# Nanobody design review for a C2 domain-containing protein

An isoleucine on a helix of the target, a C2 domain-containing protein from a flowering plant, marks the site: the framework and two binding loops of the starting nanobody all meet it. Every structure and outcome here comes from computation, and none has been checked by experiment.

Target sequence: MGKGILEVKLVDAKGLLNTEAIVSGLVSGKMDPYVVIQYRNQEKTSSVARGQGTNPTWNETFKFLVQYSGDNSQHKLILRIMDQDTFTADDFVGQATINVADVILLGMENGKGELHTCKHRVVLADQTYCGEIRVGVTFTPKVDEDTSEELGGWRDSFHY

Starting nanobody: QVQLQESGGGLVQAGSSLRLACAATGSVSSILAMGWYRQAPGKQRGMVAIIFRNGTIYYADSVKGRFTISRDNAKNTVYLQMNSLKPEDTATYYCHAVGIYEEDGILFPHQYWGQGTQVTVSS

This is the structural model for those sequences.
């Protein structure tokens, strides 16, 4: 039905806790956090905030393709916060979930939908809330106006 | 805020047993994990044993089978039973707690340390 671009601005996080670092004895050590952002079947990974510990900053923007067919339950952003490890698998730190169905629907109706940058709670593996992550979301629909000529999709997206 | 008070250290001979206790007071309902670290002179502080609120327990490899961590939730106290002590176990033992507290609308982790109790194991 509707198509467009979901733009995700990953700003920063505060108050992160890597509980696996407690076990390894690196309680005061600096985390190297990064974020894996998932929207449906698309996944994008932030840079590693090397040595920034529990309060990292990224200021990165990611773009996701949206094909909206009216199933609101599938329109969530999953942000998995990870701590990079040199010698073992990276540690899971926490997760935030953002419902973006309303911002997509608003954008389709009005030509732009926006969830301004705000704090989202981070959930640890044991479902305890700890920390926050700041994320902004913008949806811009694509309009298909060519009904008389079916040459290529890129011409349709340019005019008018 | 959480305060940690350790007890039970001392001087013992190799092969002996010793039991450490650490009582937590203050905002204890927010404690996620409690445990023990140790530091010998010239060495970095290392984890010995940790018990999480959900009951999960971890031990350092060097103490597995000899040390047992346990928790009394009614007293907010963790214990470290140290059996078959070796001279290599000589260290200052620190109680450690991790709590989660709200500050400015954000739930932050906070770490707390006891002042340490000396354990000396003579050969």
């Amino acid at each position: 039905m509707g198509k467009g671009i979901l733009e995700v601005k990953l700003v920063d996080a505060k108050g992160l806790l890597n509980t696996e670092a407690i076990v390894s004895g690196l309680v005061s050590g600096k985390m190297d956090p990064y974020v894996v952002i998932q929207y449906r079947n698309q996944e994008k990974t932030s840079s590693v905030a090397r040595g920034q510990g529990t309060n990292p900053t990224w200021n990165e923007t990611f773009k996701f393709l949206v094909q909206y067919s009216g199933d609101n339950s599938q329109h969530k952003l999953i942000l998995r916060i990870m701590d990079q490890d040199t010698f073992t698998a990276d540690d899971f730190v926490g997760q935030a979930t953002i419902n973006v169905a309303d911002v997509i629907l608003l954008g389709m109706e009005n030509g732009k939908g926006e969830l301004h940058t705000c704090k989202h709670r981070v959930v640890l593996a044991d479902q305890t809330y700890c920390g926050e992550i700041r994320v902004g979301v913008t949806f811009t629909p694509k309009v298909d106006e060519d009904t008389s000529e079916e040459l290529g999709g890129w011409r349709d997206s340019f005019h008018y | 805020q959480v305060q940690l008070q350790e007890s039970g250290g001392g001087l013992v001979q190799a092969g002996s047993s010793l039991r450490l206790a650490c009582a937590a007071t203050g905002s204890v309902s927010s404690i996620l994990a409690m445990g023990w670290y140790r530091q010998a002179p010239g060495k970095q502080r290392g984890m010995v044993a940790i018990i999480f609120r959900n009951g999960t327990i971890y031990y350092a490899d060097s103490v597995k089978g000899r040390f047992t961590i346990s928790r009394d939730n009614a007293k907010n106290t963790v214990y470290l039973q140290m059996n078959s002590l070796k001279p290599e176990d000589t260290a200052t033992y620190y109680c450690h707690a991790v709590g989660i507290y709200e500050e400015d609308g954000i739930l932050f982790p906070h770490q707390y340390w006891g002042q340490g109790t000396q354990v000396t194991v003579s050969s």

Numbering runs sequentially along each chain, with no antibody scheme applied. The isoleucine is target I22. Binder I50 in CDR2 and V98 in CDR3 rest against it, and framework Y37 hydrogen-bonds to its backbone. Binder F52 and Y58 cover the neighbouring target V23, while CDR3 lies across target K14, G15 and L17 and the stretch from Y129 to E132. Each mutant is made from and compared with the working design, meaning the best so far.

1. Q111N is predicted to be unfavorable for binding. Binder Q111 in CDR3 only grazes target V27, yet with asparagine, one methylene shorter, the nanobody cannot be placed reliably. So faint a contact does not explain the loss. Q111 stays.

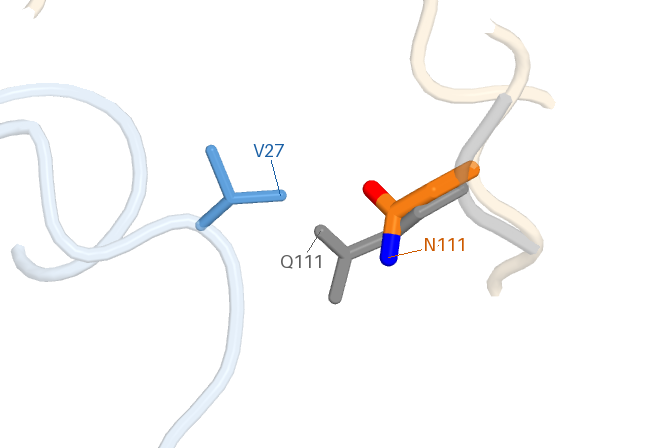
Q111N near target V27, with the old side chain in gray, the new one in orange and target residues in blue. Dashes in these pictures mark polar contacts in a single prediction; the text goes by what most predictions agree on, which may be fewer bonds.

2. For L107Y with Q111E, the model expects binding to rise. Tyrosine keeps the leucine's contact with target Y129 and its backbone hydrogen bond to target G131, and glutamate brushes target V27 as glutamine does. An aromatic ring may suit Y129 better, but the contacts are unchanged and neither mutation can be credited alone. Both enter the working design.

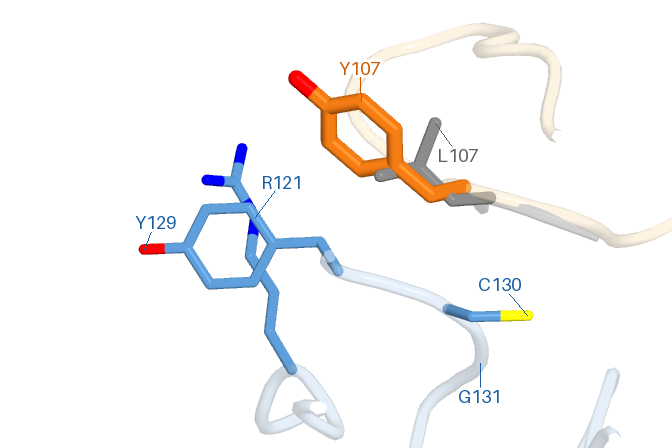
L107Y beside target R121, Y129, C130 and G131.

3. The computed binding call for I100L is no change. Either side chain at this CDR3 position rests on target C130, which suggests that the contact needs nonpolar bulk and tolerates a shift in branching. I100 stays.

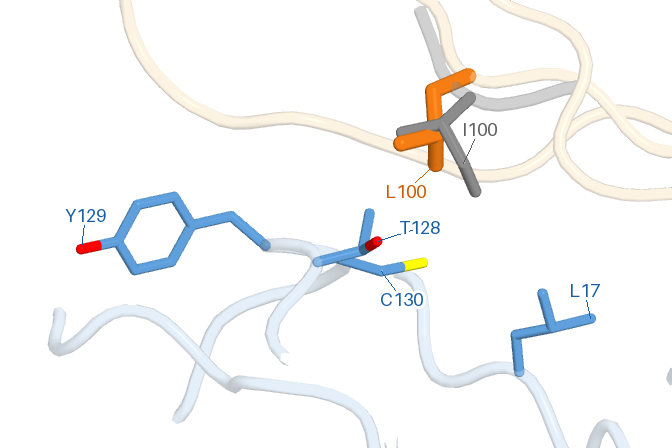
I100L with target L17, T128, Y129 and C130.

4. Carrying G105W, the binder is predicted to bind like the working design. The backbone hydrogen bond from this CDR3 position to target R121 survives, and both the new tryptophan and binder I106 now lean on that arginine. Meanwhile, binder R53 loses its hydrogen bond to target T128. The changes may cancel, or the added contact may simply be worth little. G105 stays.

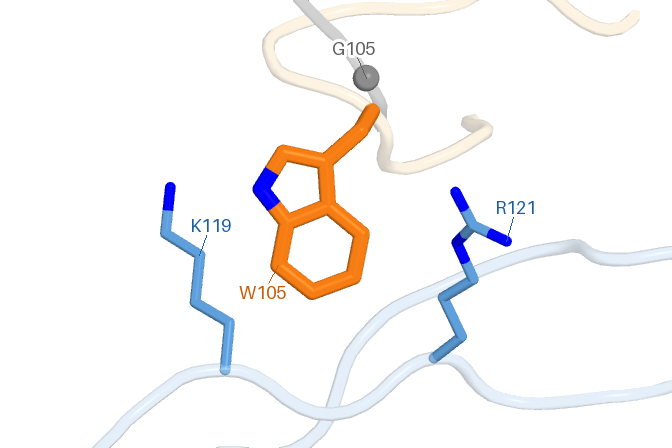
G105W beside target K119 and R121.

5. The mutant with F52H and Y58L is modelled as a far weaker binder than the working design. In CDR2, F52 covers target T19 and V23, and Y58 also meets V23. With a smaller, more polar ring at 52 and no ring at 58, no dependable binding arrangement emerges. Loss of aromatic cover over the helix is a plausible cause, though the blame cannot be divided. Neither mutation is kept.

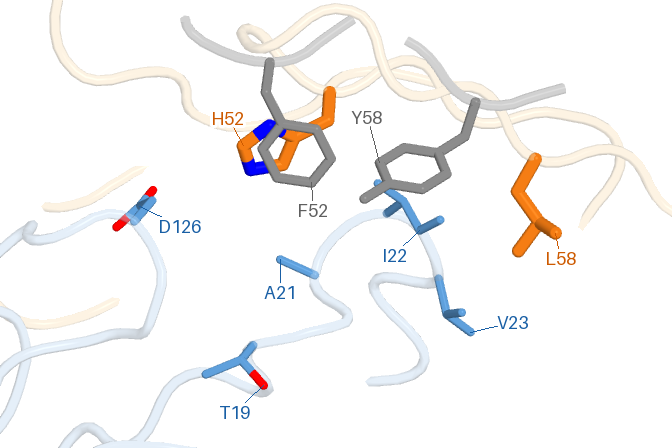
F52H and Y58L with target T19, A21, I22, V23 and D126.

6. The predicted effect of Y107I is that binding gets weaker. Isoleucine touches target C130, giving up the contact with Y129 and the backbone hydrogen bond to G131. Binder G105 also loses its bond to target R121, and binder F108 leaves target G15. Since leucine and tyrosine both support the G131 bond, branching close to the backbone may be what unsettles the loop. Y107 stays.

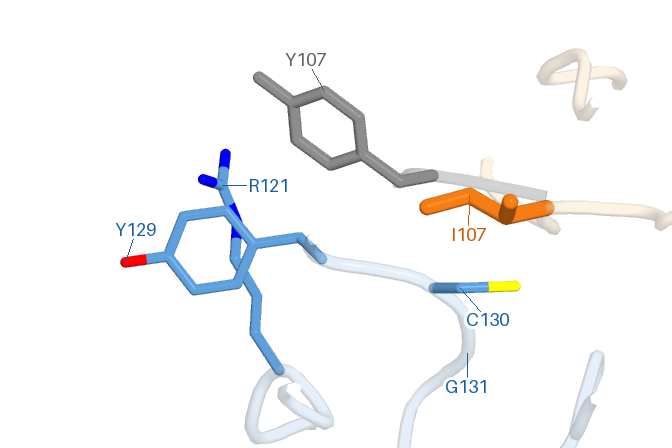
Y107I beside target R121, Y129, C130 and G131.

7. R53S has essentially no predicted effect on binding. The CDR2 arginine hydrogen-bonds to target T128, whereas serine only skims target D126. That hydrogen bond therefore appears to contribute little. R53 stays.

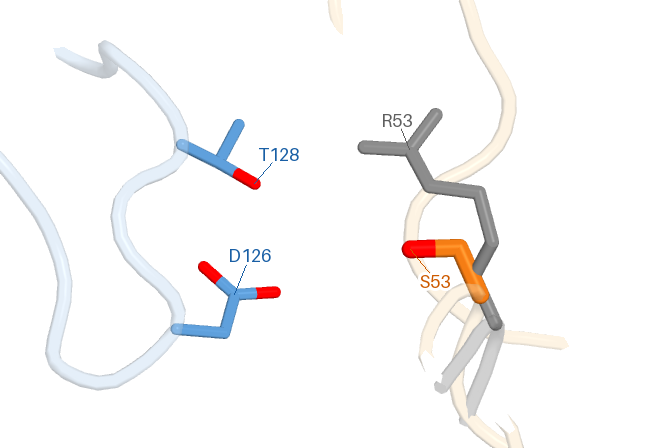
R53S near target D126 and T128.

8. For P109Q, the model expects binding to fall sharply. The CDR3 proline nestles against target G15, L17 and C130, and the glutamine mutant finds no convincing position on the target. Proline probably both fills this nonpolar spot and stiffens the loop, two jobs for which a flexible, polar side chain is poorly suited. P109 stays.

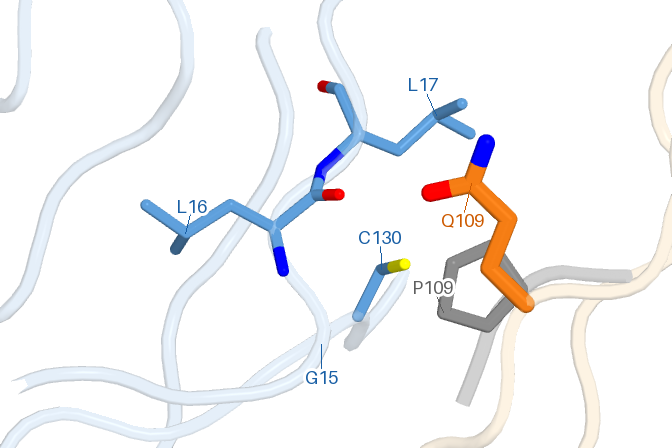
P109Q, laid onto the earlier design's pose, with target G15, L16, L17 and C130.

9. The computed binding call for F52L is a loss. Phenylalanine reaches target T19 and V23, but leucine holds no consistent contact, and a new one between binder A33 and target I22 does not make up the difference. Being hydrophobic seems insufficient here without the ring's reach and flat face. F52 stays.

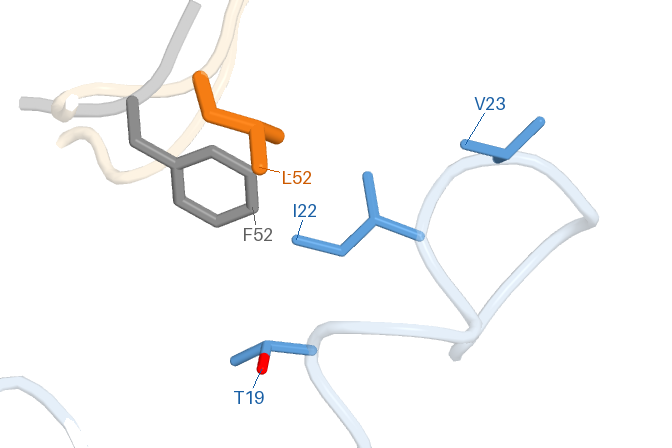
F52L beside target T19, I22 and V23.

10. Carrying F52W and Y107M, the binder is predicted to bind far worse than the working design. The mutations alter the contacts with target T19 and V23 and with target Y129 at once, and the resulting complex is too uncertain to read. Tryptophan may be too bulky at the helix, or methionine too flexible beside Y129, but the pair does not separate these possibilities. Both are dropped.

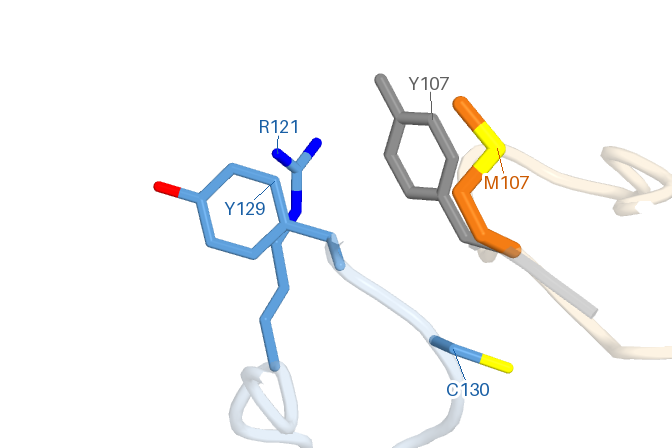
Y107M with target R121, Y129 and C130.

11. The mutant with Y107G and P109K, set against the working design, is a far weaker binder in the model. Glycine removes the side chain lying on target Y129, and lysine brings a charge to where proline meets target G15, L17 and C130. No reliable complex remains. Given P109Q, losing the proline could be enough, although glycine may loosen the loop further. Neither is kept.

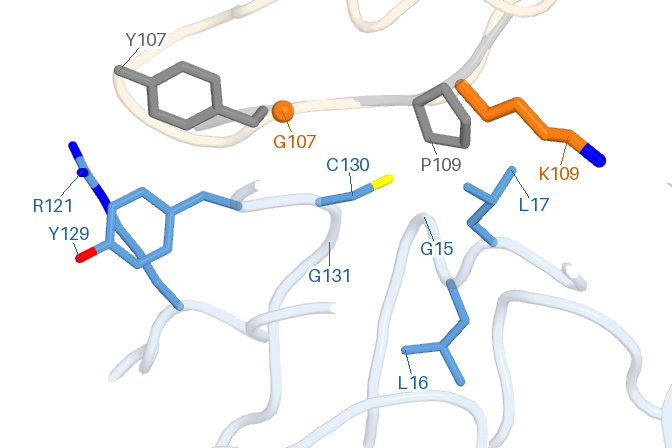
Y107G and P109K with target G15, L16, L17, R121, Y129, C130 and G131.

12. The expected effect of F52I with V98A is that binding gets much weaker. Binder F52 lies on target T19 and V23, and binder V98 on target L17 and I22. With both shrunk, the nanobody's placement becomes uncertain, perhaps because too little nonpolar surface surrounds the helix. Each mutation's share is unknown, and both are discarded.

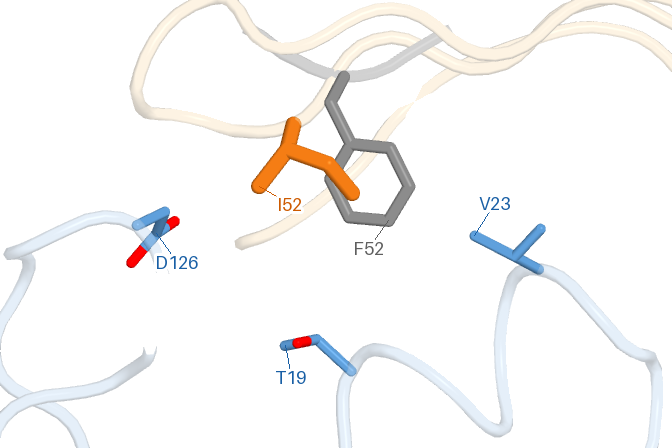
F52I near target T19, V23 and D126.

13. I106T is predicted to be favorable for binding. The CDR3 isoleucine merely rests against target E132. Threonine keeps that contact and adds hydrogen bonds to target K119 and E132, so its hydroxyl seems a better match for this charged patch. I106T joins the working design.

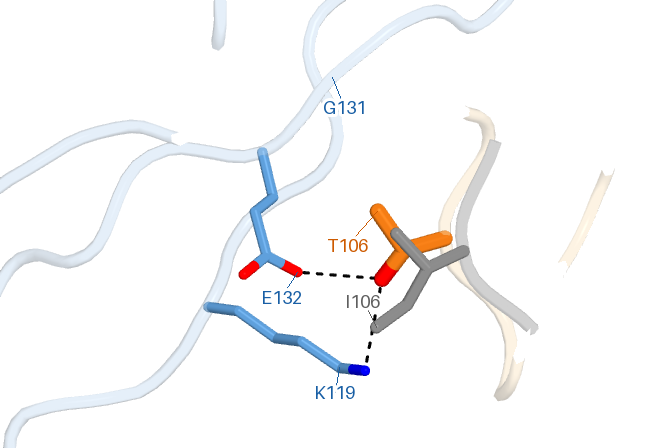
I106T beside target K119, G131 and E132.

14. For L32Y, the model expects binding to rise. The CDR1 leucine scarcely reaches target L17, T19 and D126. Tyrosine settles against target L17, L124, D126 and T128 and hydrogen-bonds to D126. Its ring probably fills underused space while its hydroxyl finds a polar partner. L32Y is carried forward.

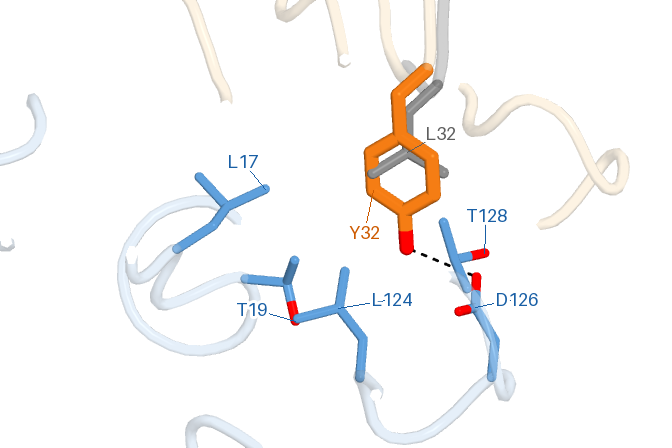
L32Y with target L17, T19, L124, D126 and T128.

15. The computed binding call for F52L, now made alongside Y32 and T106, is a loss. Leucine again gives up the ring's hold on target T19 and V23. Binder Y32 and V98 gain contact with target I22, and binder M47 with target V23, but these apparently cannot replace the phenylalanine. F52 stays.

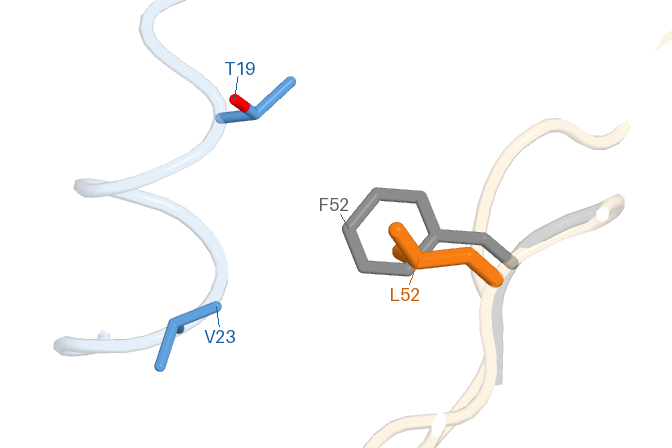
F52L beside target T19 and V23.

The best design overall is mutant 14, which carries L32Y, I106T, L107Y and Q111E. It is predicted to bind far better than the starting nanobody, and its interface is modelled with confidence.

Final nanobody: QVQLQESGGGLVQAGSSLRLACAATGSVSSIYAMGWYRQAPGKQRGMVAIIFRNGTIYYADSVKGRFTISRDNAKNTVYLQMNSLKPEDTATYYCHAVGIYEEDGTYFPHEYWGQGTQVTVSS

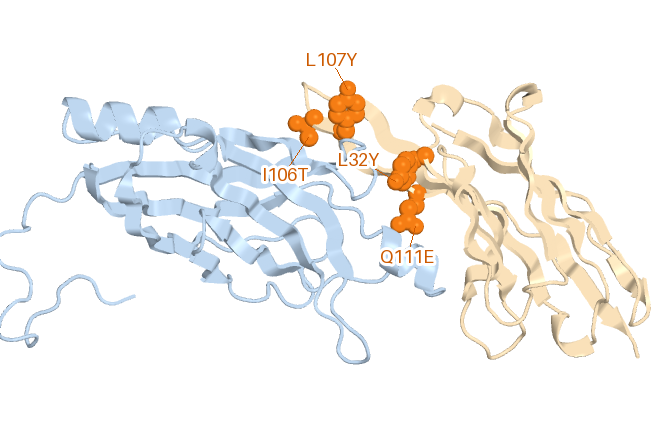
The whole final complex, with the target in pale blue, the binder in pale orange and the side chains that differ from the start as orange spheres.

Against this target, the predictions favor nonpolar cover over the helix. Binder F52 is the clearest requirement, with Y58 sharing target V23 and I50 meeting target I22. Leucine at 52 weakens predicted binding in two backgrounds, while histidine, tryptophan and isoleucine appear only in double mutants that fare much worse. In CDR3, the predictions favor proline at 109 against target G15, L17 and C130, and a residue at 107 that lies on target Y129 while preserving the backbone bond to G131. Tyrosine does this, though its gain over leucine is seen only together with Q111E.

Around that core, the predictions favor hydroxyl-bearing side chains that both pack and hydrogen-bond: tyrosine at binder 32 toward target D126, and threonine at 106 toward target E132. The threonine's bond to target K119 is absent from the final model and so is less certain. Binder positions 53, 100 and 105 each accept the one substitution tried, without benefit. The changes to avoid are replacing P109 or F52, placing isoleucine at 107 and shortening 111 to asparagine.